The target is a lipid/polyisoprenoid-binding YceI-like domain-containing protein from Gammaproteobacteria.

Target sequence: MTIKKLTLIVAAALSFSAAADWSVNSEQSSLNFVSVKNEVVAETHSFKELTGKLTSAGEFSVAIPVMSIDTIIPIRNERILEHVLAAKEYATINAKGKVDSKVLTGLKTGDSVTVDQKLDLTLLTQSQSLTAKVKVTKVSDSQLVVTTVAPIMLDVNKFKLNAGVEKLRELAGLNSISPMVPTTFSLVLVK

Starting design, a 65-residue minibinder: MDFSGLTPEEKYERMKELVREQPDEVFKYFDEDAREYIERAVDRGDKSDVLEFLDALEKAREENQ

Modelled complex:
Amino acid sequence: MTIKKLTLIVAAALSFSAAADWSVNSEQSSLNFVSVKNEVVAETHSFKELTGKLTSAGEFSVAIPVMSIDTIIPIRNERILEHVLAAKEYATINAKGKVDSKVLTGLKTGDSVTVDQKLDLTLLTQSQSLTAKVKVTKVSDSQLVVTTVAPIMLDVNKFKLNAGVEKLRELAGLNSISPMVPTTFSLVLVK
Amino acid sequence: MDFSGLTPEEKYERMKELVREQPDEVFKYFDEDAREYIERAVDRGDKSDVLEFLDALEKAREENQ
């Protein structure tokens, strides 16, 4: 019993002394996407919840609960969840990747750096490598802010979402819905 | 407010009138963000948003009977 407790304490101390992970603060963060209907009508929508971590080695993961989607019209949320996001089977959209550790170690409080950050985005069964142009600002030793400098241009066809988007178009009586979905975020990370 | 038997165009025209003339009843189950959004959709003639809101309204009324 004493040996097991000591082992746990040492393992916890090593984890604690090696790295404190950054966590996404959902309430201070935002994720927005734009739909374009009938070629000319652009509307901004959001996901209201985010979770995520960033390690001192630069490994990151972000999960976006699909149920946090907000398009203002509740039945539109439900139709997207059912026909496009398959929410019964897939609870989250996931992003992962690795930040170059020199970006994290070289950033002083009050400073910013802009990087082209690769990430792997998983939507339903499909994963795609994307590049986000982001600005990383170190607000304090316990707070980072990561913002898109330019939108990520997400193509729903690369995620095999065509049939679901076509169903939305039919239900809404629209002539078209653009497959290109500009996406922006502002993430607050805390320790 | 009964929309049975109406074409989509007739539903749209009826919804425009109701939003303008009876907003408190139309938005009874919805928040101020939804009200402002739909009032703007009416003002700009966005038929698809107005009809999609009508679907939400009919569902909300059924659930609260």
């Amino acid at each position: 019993m004493t040996i097991k407790k000591l082992t746990l304490i040492v393992a916890a101390a090593l984890s604690f002394s090696a790295a404190a992970d950054w966590s996404v603060n959902s309430e201070q963060s935002s994720l927005n996407f734009v739909s374009v209907k009938n070629e000319v009508v652009a509307e901004t929508h959001s996901f209201k919840e985010l979770t995520g971590k960033l390690t001192s080695a630069g490994e990151f993961s972000v999960a976006i609960p699909v149920m946090s989607i907000d398009t203002i019209i509740p039945i539109r949320n439900e139709r997207i969840l059912e026909h496009v996001l398959a929410a019964k089977e897939y609870a989250t959209i996931n992003a992962k990747g690795k930040v170059d550790s020199k970006v994290l170690t070289g950033l002083k409080t009050g400073d910013s750096v802009t990087v082209d950050q690769k990430l792997d985005l998983t939507l339903l069964t499909q994963s795609q490598s994307l590049t986000a142009k982001v600005k990383v600002t170190k607000v304090s030793d316990s707070q980072l802010v990561v913002t898109t400098v330019a939108p990520i241009m997400l193509d729903v066809n690369k995620f095999k979402l065509n049939a679901g988007v076509e169903k939305l178009r039919e239900l809404a009586g629209l002539n078209s819905i653009s497959p290109m979905v500009p996406t922006t975020f502002s993430l607050v990370l805390v320790k | 407010m009964d929309f049975s038997g109406l074409t989509p165009e007739e539903k749209y025209e009826r919804m425009k009138e109701l939003v303008r003339e009876q907003p408190d009843e139309v938005f009874k189950y919805f928040d101020e963000d939804a009200r402002e959004y739909i009032e703007r959709a009416v003002d700009r003639g966005d038929k698809s948003d107005v009809l999609e809101f009508l679907d939400a309204l009919e569902k909300a009324r059924e659930e609260n009977q």

The site on the target centers on a nonpolar stretch, Ile72, Ile73, Pro74 and Ile75, where a loop runs into a helix. Around it lie charged residues, Lys37 and Glu43 on strands and the helical Arg76, Glu78 and Arg79, with Leu171, Ala172 and Leu174 nearby. Every structure and outcome here is computed, and none is measured.

## Round 1: positions 34, 48 and 53

Ala34→Ser/Ser48→Arg/Phe53→Gln ranks far lower than the starting design, our first template. In the template, binder Ser48 hydrogen-bonds to target Lys37, while Ala34 and Phe53 graze target Ile72 and Ile73, respectively. The variant cannot be placed reliably on the target. Arginine may repel that lysine, and losing phenylalanine may loosen the binder's own packing, but these effects cannot be separated.

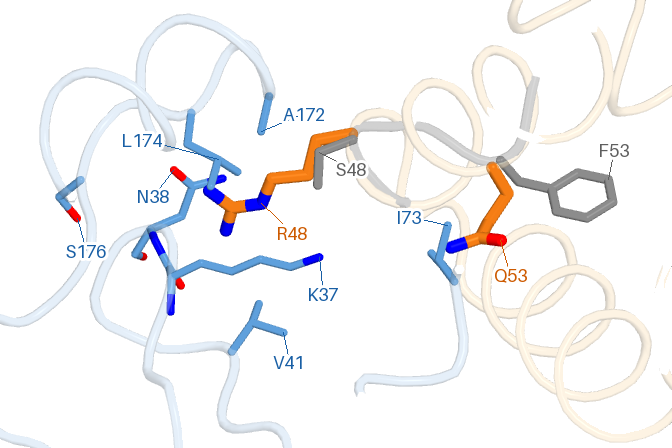
Ser48→Arg/Phe53→Gln, overlaid on the earlier design's pose, with old side chains in gray, new ones in orange and target residues, including Lys37, Ile73 and Leu174, in blue. Throughout, dashed lines are the polar contacts of just the one model drawn; the description keeps to bonds found in a majority of the models.

## Round 2: positions 33, 37 and 52

Asp33→Tyr/Tyr37→Arg/Glu52→Arg brings a large predicted loss. Binder Tyr37 normally hydrogen-bonds to target Glu43 and Arg76, and binder Glu52 forms salt bridges with target Arg76 and Arg79. No dependable complex emerges, plausibly because the new arginines remove these interactions and face a patch that is already positive.

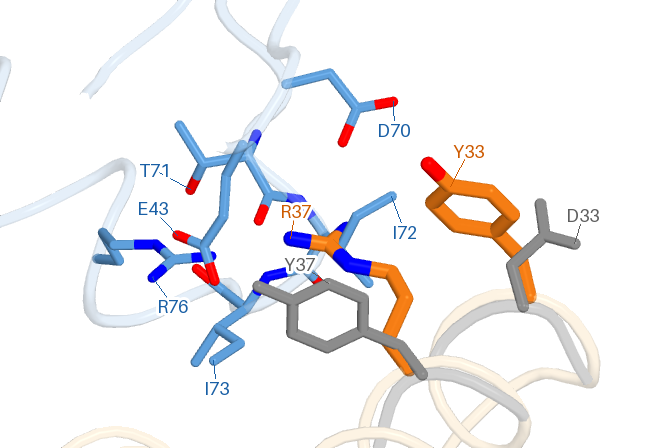
Asp33→Tyr/Tyr37→Arg, overlaid on the earlier design's pose, near target Glu43, Ile72, Ile73 and Arg76.

## Round 3: proline at 52

Glu52→Pro is disfavored by the calculation. Besides pairing with the arginines, this glutamate on binder helix 4 rests against target Ile73 and Arg76. Proline cannot form salt bridges and tends to distort helices, either of which could explain why the variant's placement is uncertain.

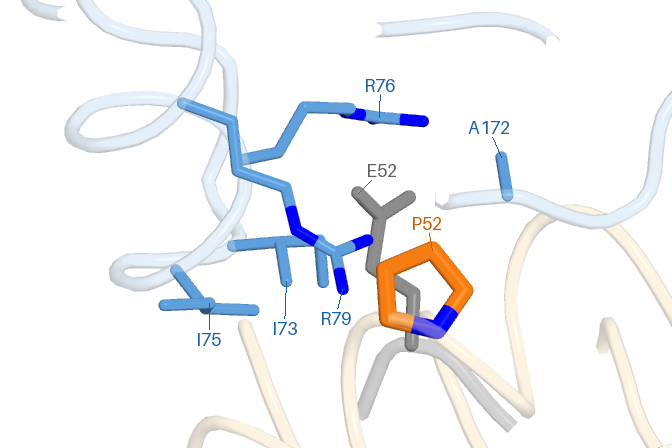
Glu52→Pro beside target Ile73, Arg76 and Arg79.

## Round 4: leucine at 52

With Glu52→Leu, predicted affinity falls. Leucine suits a helix, yet the binding mode is again unresolved. It probably gives up the glutamate's charge pairing without adding enough packing in return.

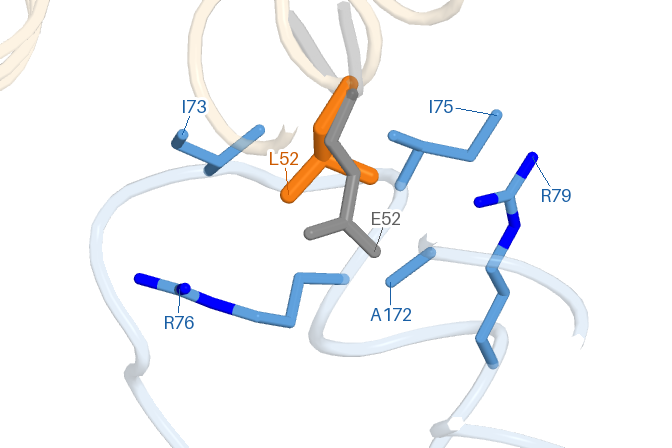
Glu52→Leu beside target Ile75, Arg76 and Arg79.

## Round 5: glutamine at 33

Asp33→Gln ranks higher and becomes the template. On binder helix 3, the aspartate only brushes target Ile72, whereas glutamine settles against it. A longer, uncharged side chain is likely a better neighbor for isoleucine than a carboxylate, which prefers to stay in water.

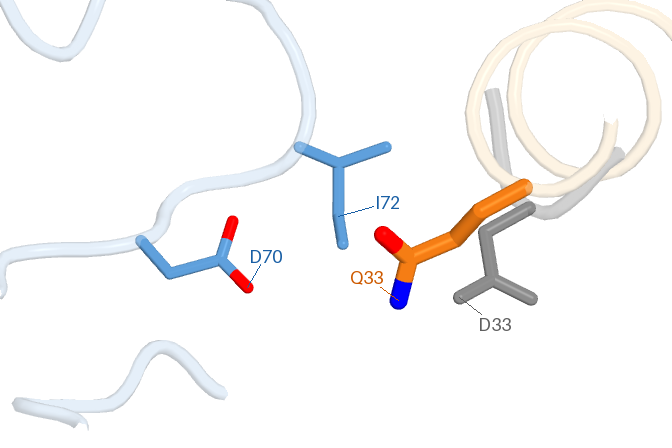
Asp33→Gln with target Asp70 and Ile72.

## Round 6: positions 33, 34 and 52

Computed binding goes down sharply with Gln33→Arg/Ala34→Phe/Glu52→Asp. The edits replace the glutamine lying against target Ile72, add bulk next to it, and shorten the acid that reaches target Arg76 and Arg79. Crowding and lost reach are both plausible, but there is no trustworthy model of the complex to distinguish them.

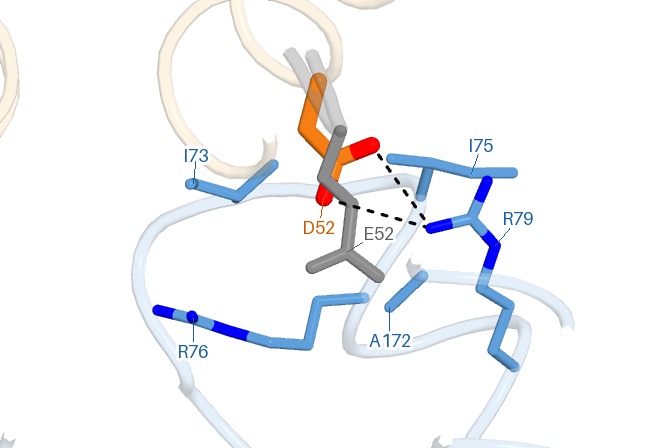
Glu52→Asp with target Ile73, Arg76 and Arg79.

## Round 7: positions 31, 37 and 56

Asp31→Met/Tyr37→Ser/Ala56→Ser is strongly disfavored by the calculation. In the template, binder Asp31 has no lasting contact, Ala56 touches target Ile75, and Tyr37 lays its ring on target Ile72 and Ile73. The variant finds no convincing fit. Losing the tyrosine's ring and hydrogen bonds is the likeliest cause, though this round does not isolate it.

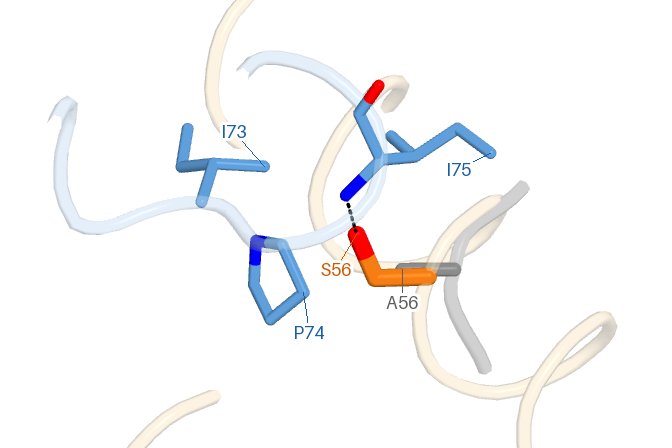
Ala56→Ser near target Ile73, Pro74 and Ile75.

## Round 8: positions 47, 48 and 52

Lys47→Val/Ser48→Tyr/Glu52→Asp ranks much lower. Binder Lys47 has no regular partner on the target, but Ser48 hydrogen-bonds to target Lys37 and sits against target Leu174. Tyrosine may be too large there, and aspartate may fall short of the target's arginines. With the variant's position undetermined, both remain guesses.

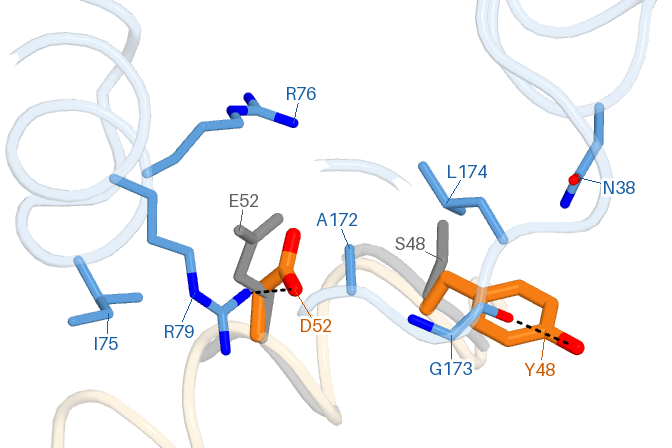
Ser48→Tyr/Glu52→Asp near target Asn38, Arg76, Arg79 and Leu174.

## Round 9: positions 15, 56 and 65

Met15→Phe/Ala56→Ser/Gln65→Ala gives a predicted gain, and all three edits enter the template. Binder Ser56, on helix 4, keeps alanine's contact with target Ile75, reaches target Pro74 and hydrogen-bonds to the Ile75 backbone, although binder Glu52 stops packing against target Arg76. A small hydroxyl can satisfy exposed backbone at the start of a helix, making serine an appealing explanation. Binder positions 15 and 65 hold no steady target contact before or after, but could contribute through the fold.

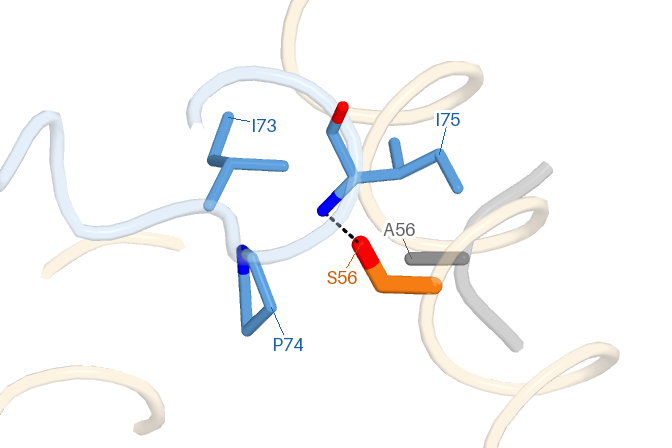
Ala56→Ser alongside target Ile73, Pro74 and Ile75.

## Round 10: alanine at 37

Predicted affinity falls with Tyr37→Ala. Alanine loses the hydrogen bonds to target Glu43 and Arg76 and scarcely reaches target Ile72. Binder Ile38 also leaves target Ile73. Binder Phe53 now meets that isoleucine and Glu52 leans on target Arg76 again, but these contacts apparently cannot replace the tyrosine.

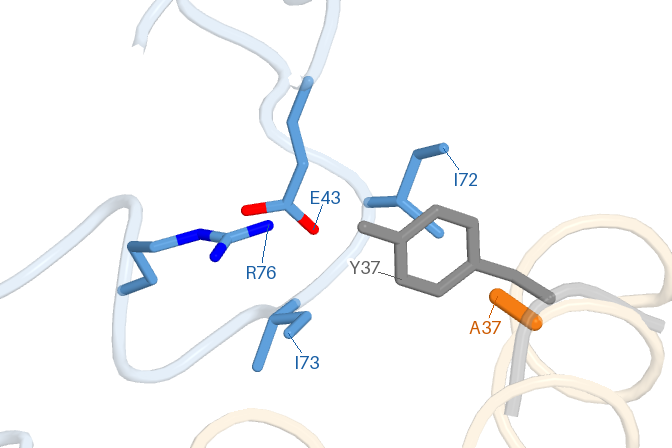
Tyr37→Ala with target Glu43, Ile72, Ile73 and Arg76.

## Round 11: glutamate at 37

Tyr37→Glu produces a large predicted loss. Glutamate still lies against target Ile72, but loses the hydrogen bonds and the contact with target Ile73, and brings a negative charge close to target Glu43. That repulsion may be why it costs more than alanine.

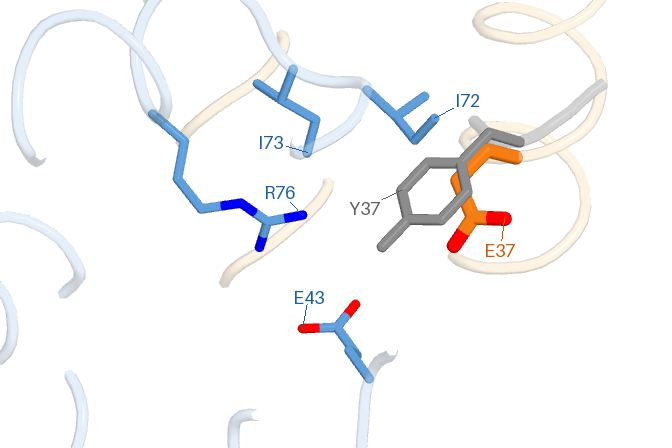
Tyr37→Glu with target Glu43, Ile72, Ile73 and Arg76.

## Round 12: isoleucine at 30

Phe30→Ile ranks lower. From a binder loop, the phenylalanine reaches target Pro74, while isoleucine keeps no consistent contact. Aromatic rings pack well against proline, and the shorter, branched side chain seems unable to span the gap.

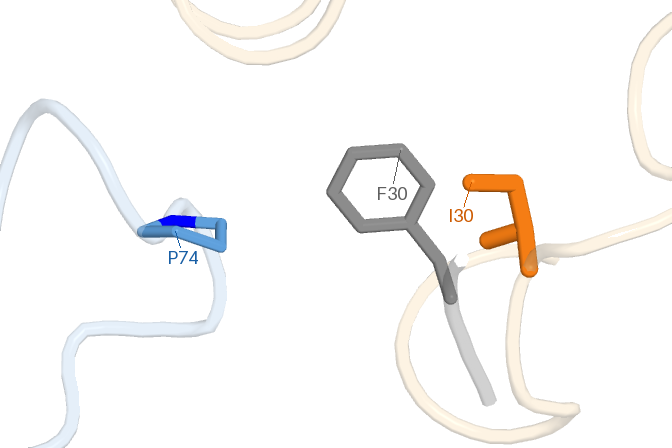
Phe30→Ile and target Pro74.

## Round 13: threonine at 56

Ser56→Thr sends computed binding far down. Threonine retains the packing against target Pro74 and Ile75 and the backbone hydrogen bond, so its own contacts do not explain the result. Elsewhere, binder Phe30 loses target Pro74, while binder Glu52 regains packing against target Arg76. The extra methyl group may disturb a tight fit around the proline.

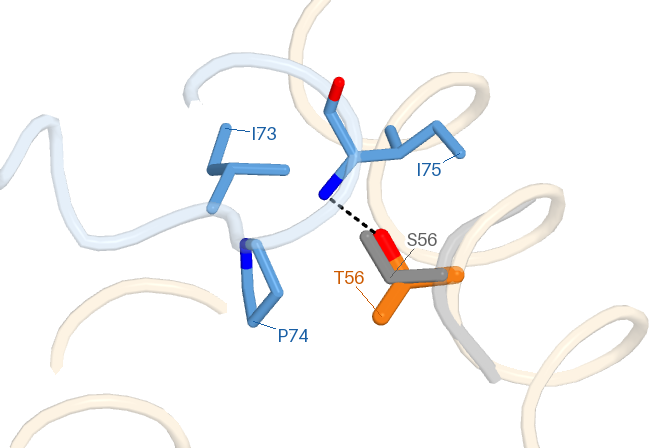
Ser56→Thr beside target Ile73, Pro74 and Ile75.

## Round 14: positions 34, 44 and 59

The calculation strongly disfavors Ala34→Ile/Arg44→Phe/Lys59→Tyr. Binder Ile34 gains contact with target Pro74, but the salt bridges from binder Arg44 to target Glu43 and from binder Lys59 to target Glu78 vanish, and neither new ring engages the target. Binder Ser48 also slips off target Leu174. The lost charge pairs probably outweigh the added packing, though no edit is tested alone.

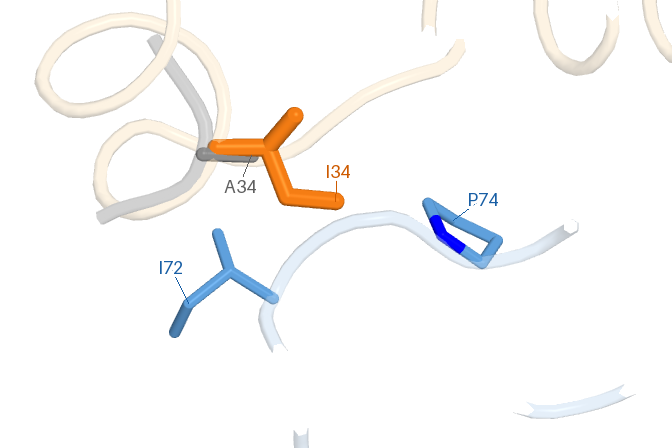
Ala34→Ile with target Ile72 and Pro74.

## Round 15: tryptophan at 52

With Glu52→Trp, predicted affinity rises, and the variant becomes the template. The outgoing glutamate touches target Ile73 and forms a salt bridge with target Arg76. Tryptophan instead spreads across target Ile75, Arg76, Arg79, Leu171 and Ala172 and hydrogen-bonds to the Leu171 backbone, while binder Ser56 gives up its packing against Ile75. The broad indole can lie along arginine side chains and offers an NH donor, which may be why it repays the lost charge when leucine does not.

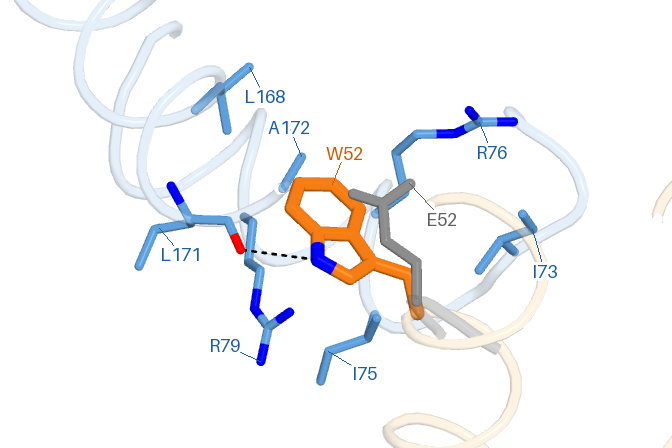
Glu52→Trp among target Ile75, Arg76, Arg79, Leu171 and Ala172.

## Round 16: positions 46, 52 and 55

Asp46→Ile/Trp52→Ala/Asp55→Phe ranks far lower. Binder Ala52 touches only target Ile73, surrendering the tryptophan's broad footprint. Binder Ile46 trades a salt bridge with target Lys37 for contact with target Val41, and binder Phe55 stays on target Ile75 but loses the salt bridge to target Arg79. Each loss could contribute.

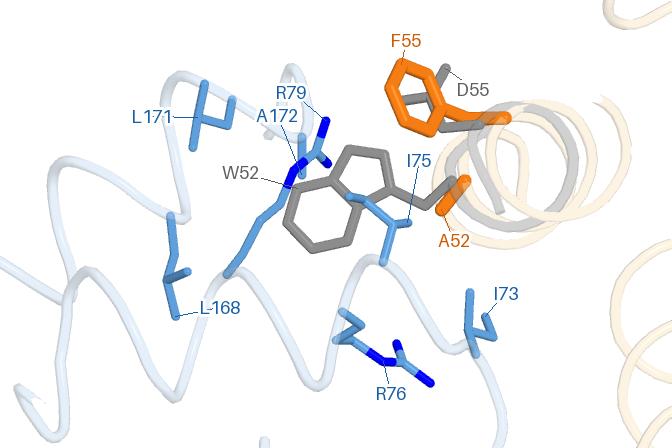
Trp52→Ala/Asp55→Phe near target Ile73, Ile75, Arg79 and Leu171.

## What the predictions favor

The best design is the template from round 15, which carries Met15→Phe/Asp33→Gln/Glu52→Trp/Ala56→Ser/Gln65→Ala. It ranks far higher than the start, and its interface is predicted with confidence.

Final sequence: MDFSGLTPEEKYERFKELVREQPDEVFKYFDEQAREYIERAVDRGDKSDVLWFLDSLEKAREENA

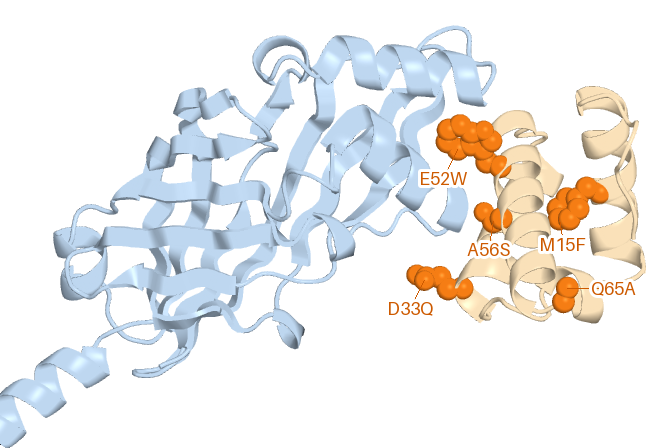
The final complex, with the target in pale blue, the binder in pale orange and side chains that differ from the start as orange spheres.

The predictions favor aromatic binder residues around the target's nonpolar stretch: Phe30 against target Pro74, Tyr37 over target Ile72 and Ile73, and Trp52 reaching from target Ile75 to Leu171. The tyrosine and tryptophan combine packing with hydrogen bonds, and every alternative tried at these three positions ranks lower. At binder position 33, neutral glutamine is preferred to aspartate. At position 56, a small serine bonds to the target's backbone and fares much better than threonine.

Around this center, the favored design keeps complementary charges: binder Arg44 with target Glu43, binder Asp46 and Asp49 with target Lys37, binder Asp49 also with target Arg76, binder Asp55 with target Arg79, and binder Lys59 with target Glu78. The calculation argues against an acid at binder position 37 and against proline or leucine at 52. With less certainty, because those edits come in groups, it also argues against bulk at position 48 and against exchanging the outer salt bridges for nonpolar or aromatic side chains.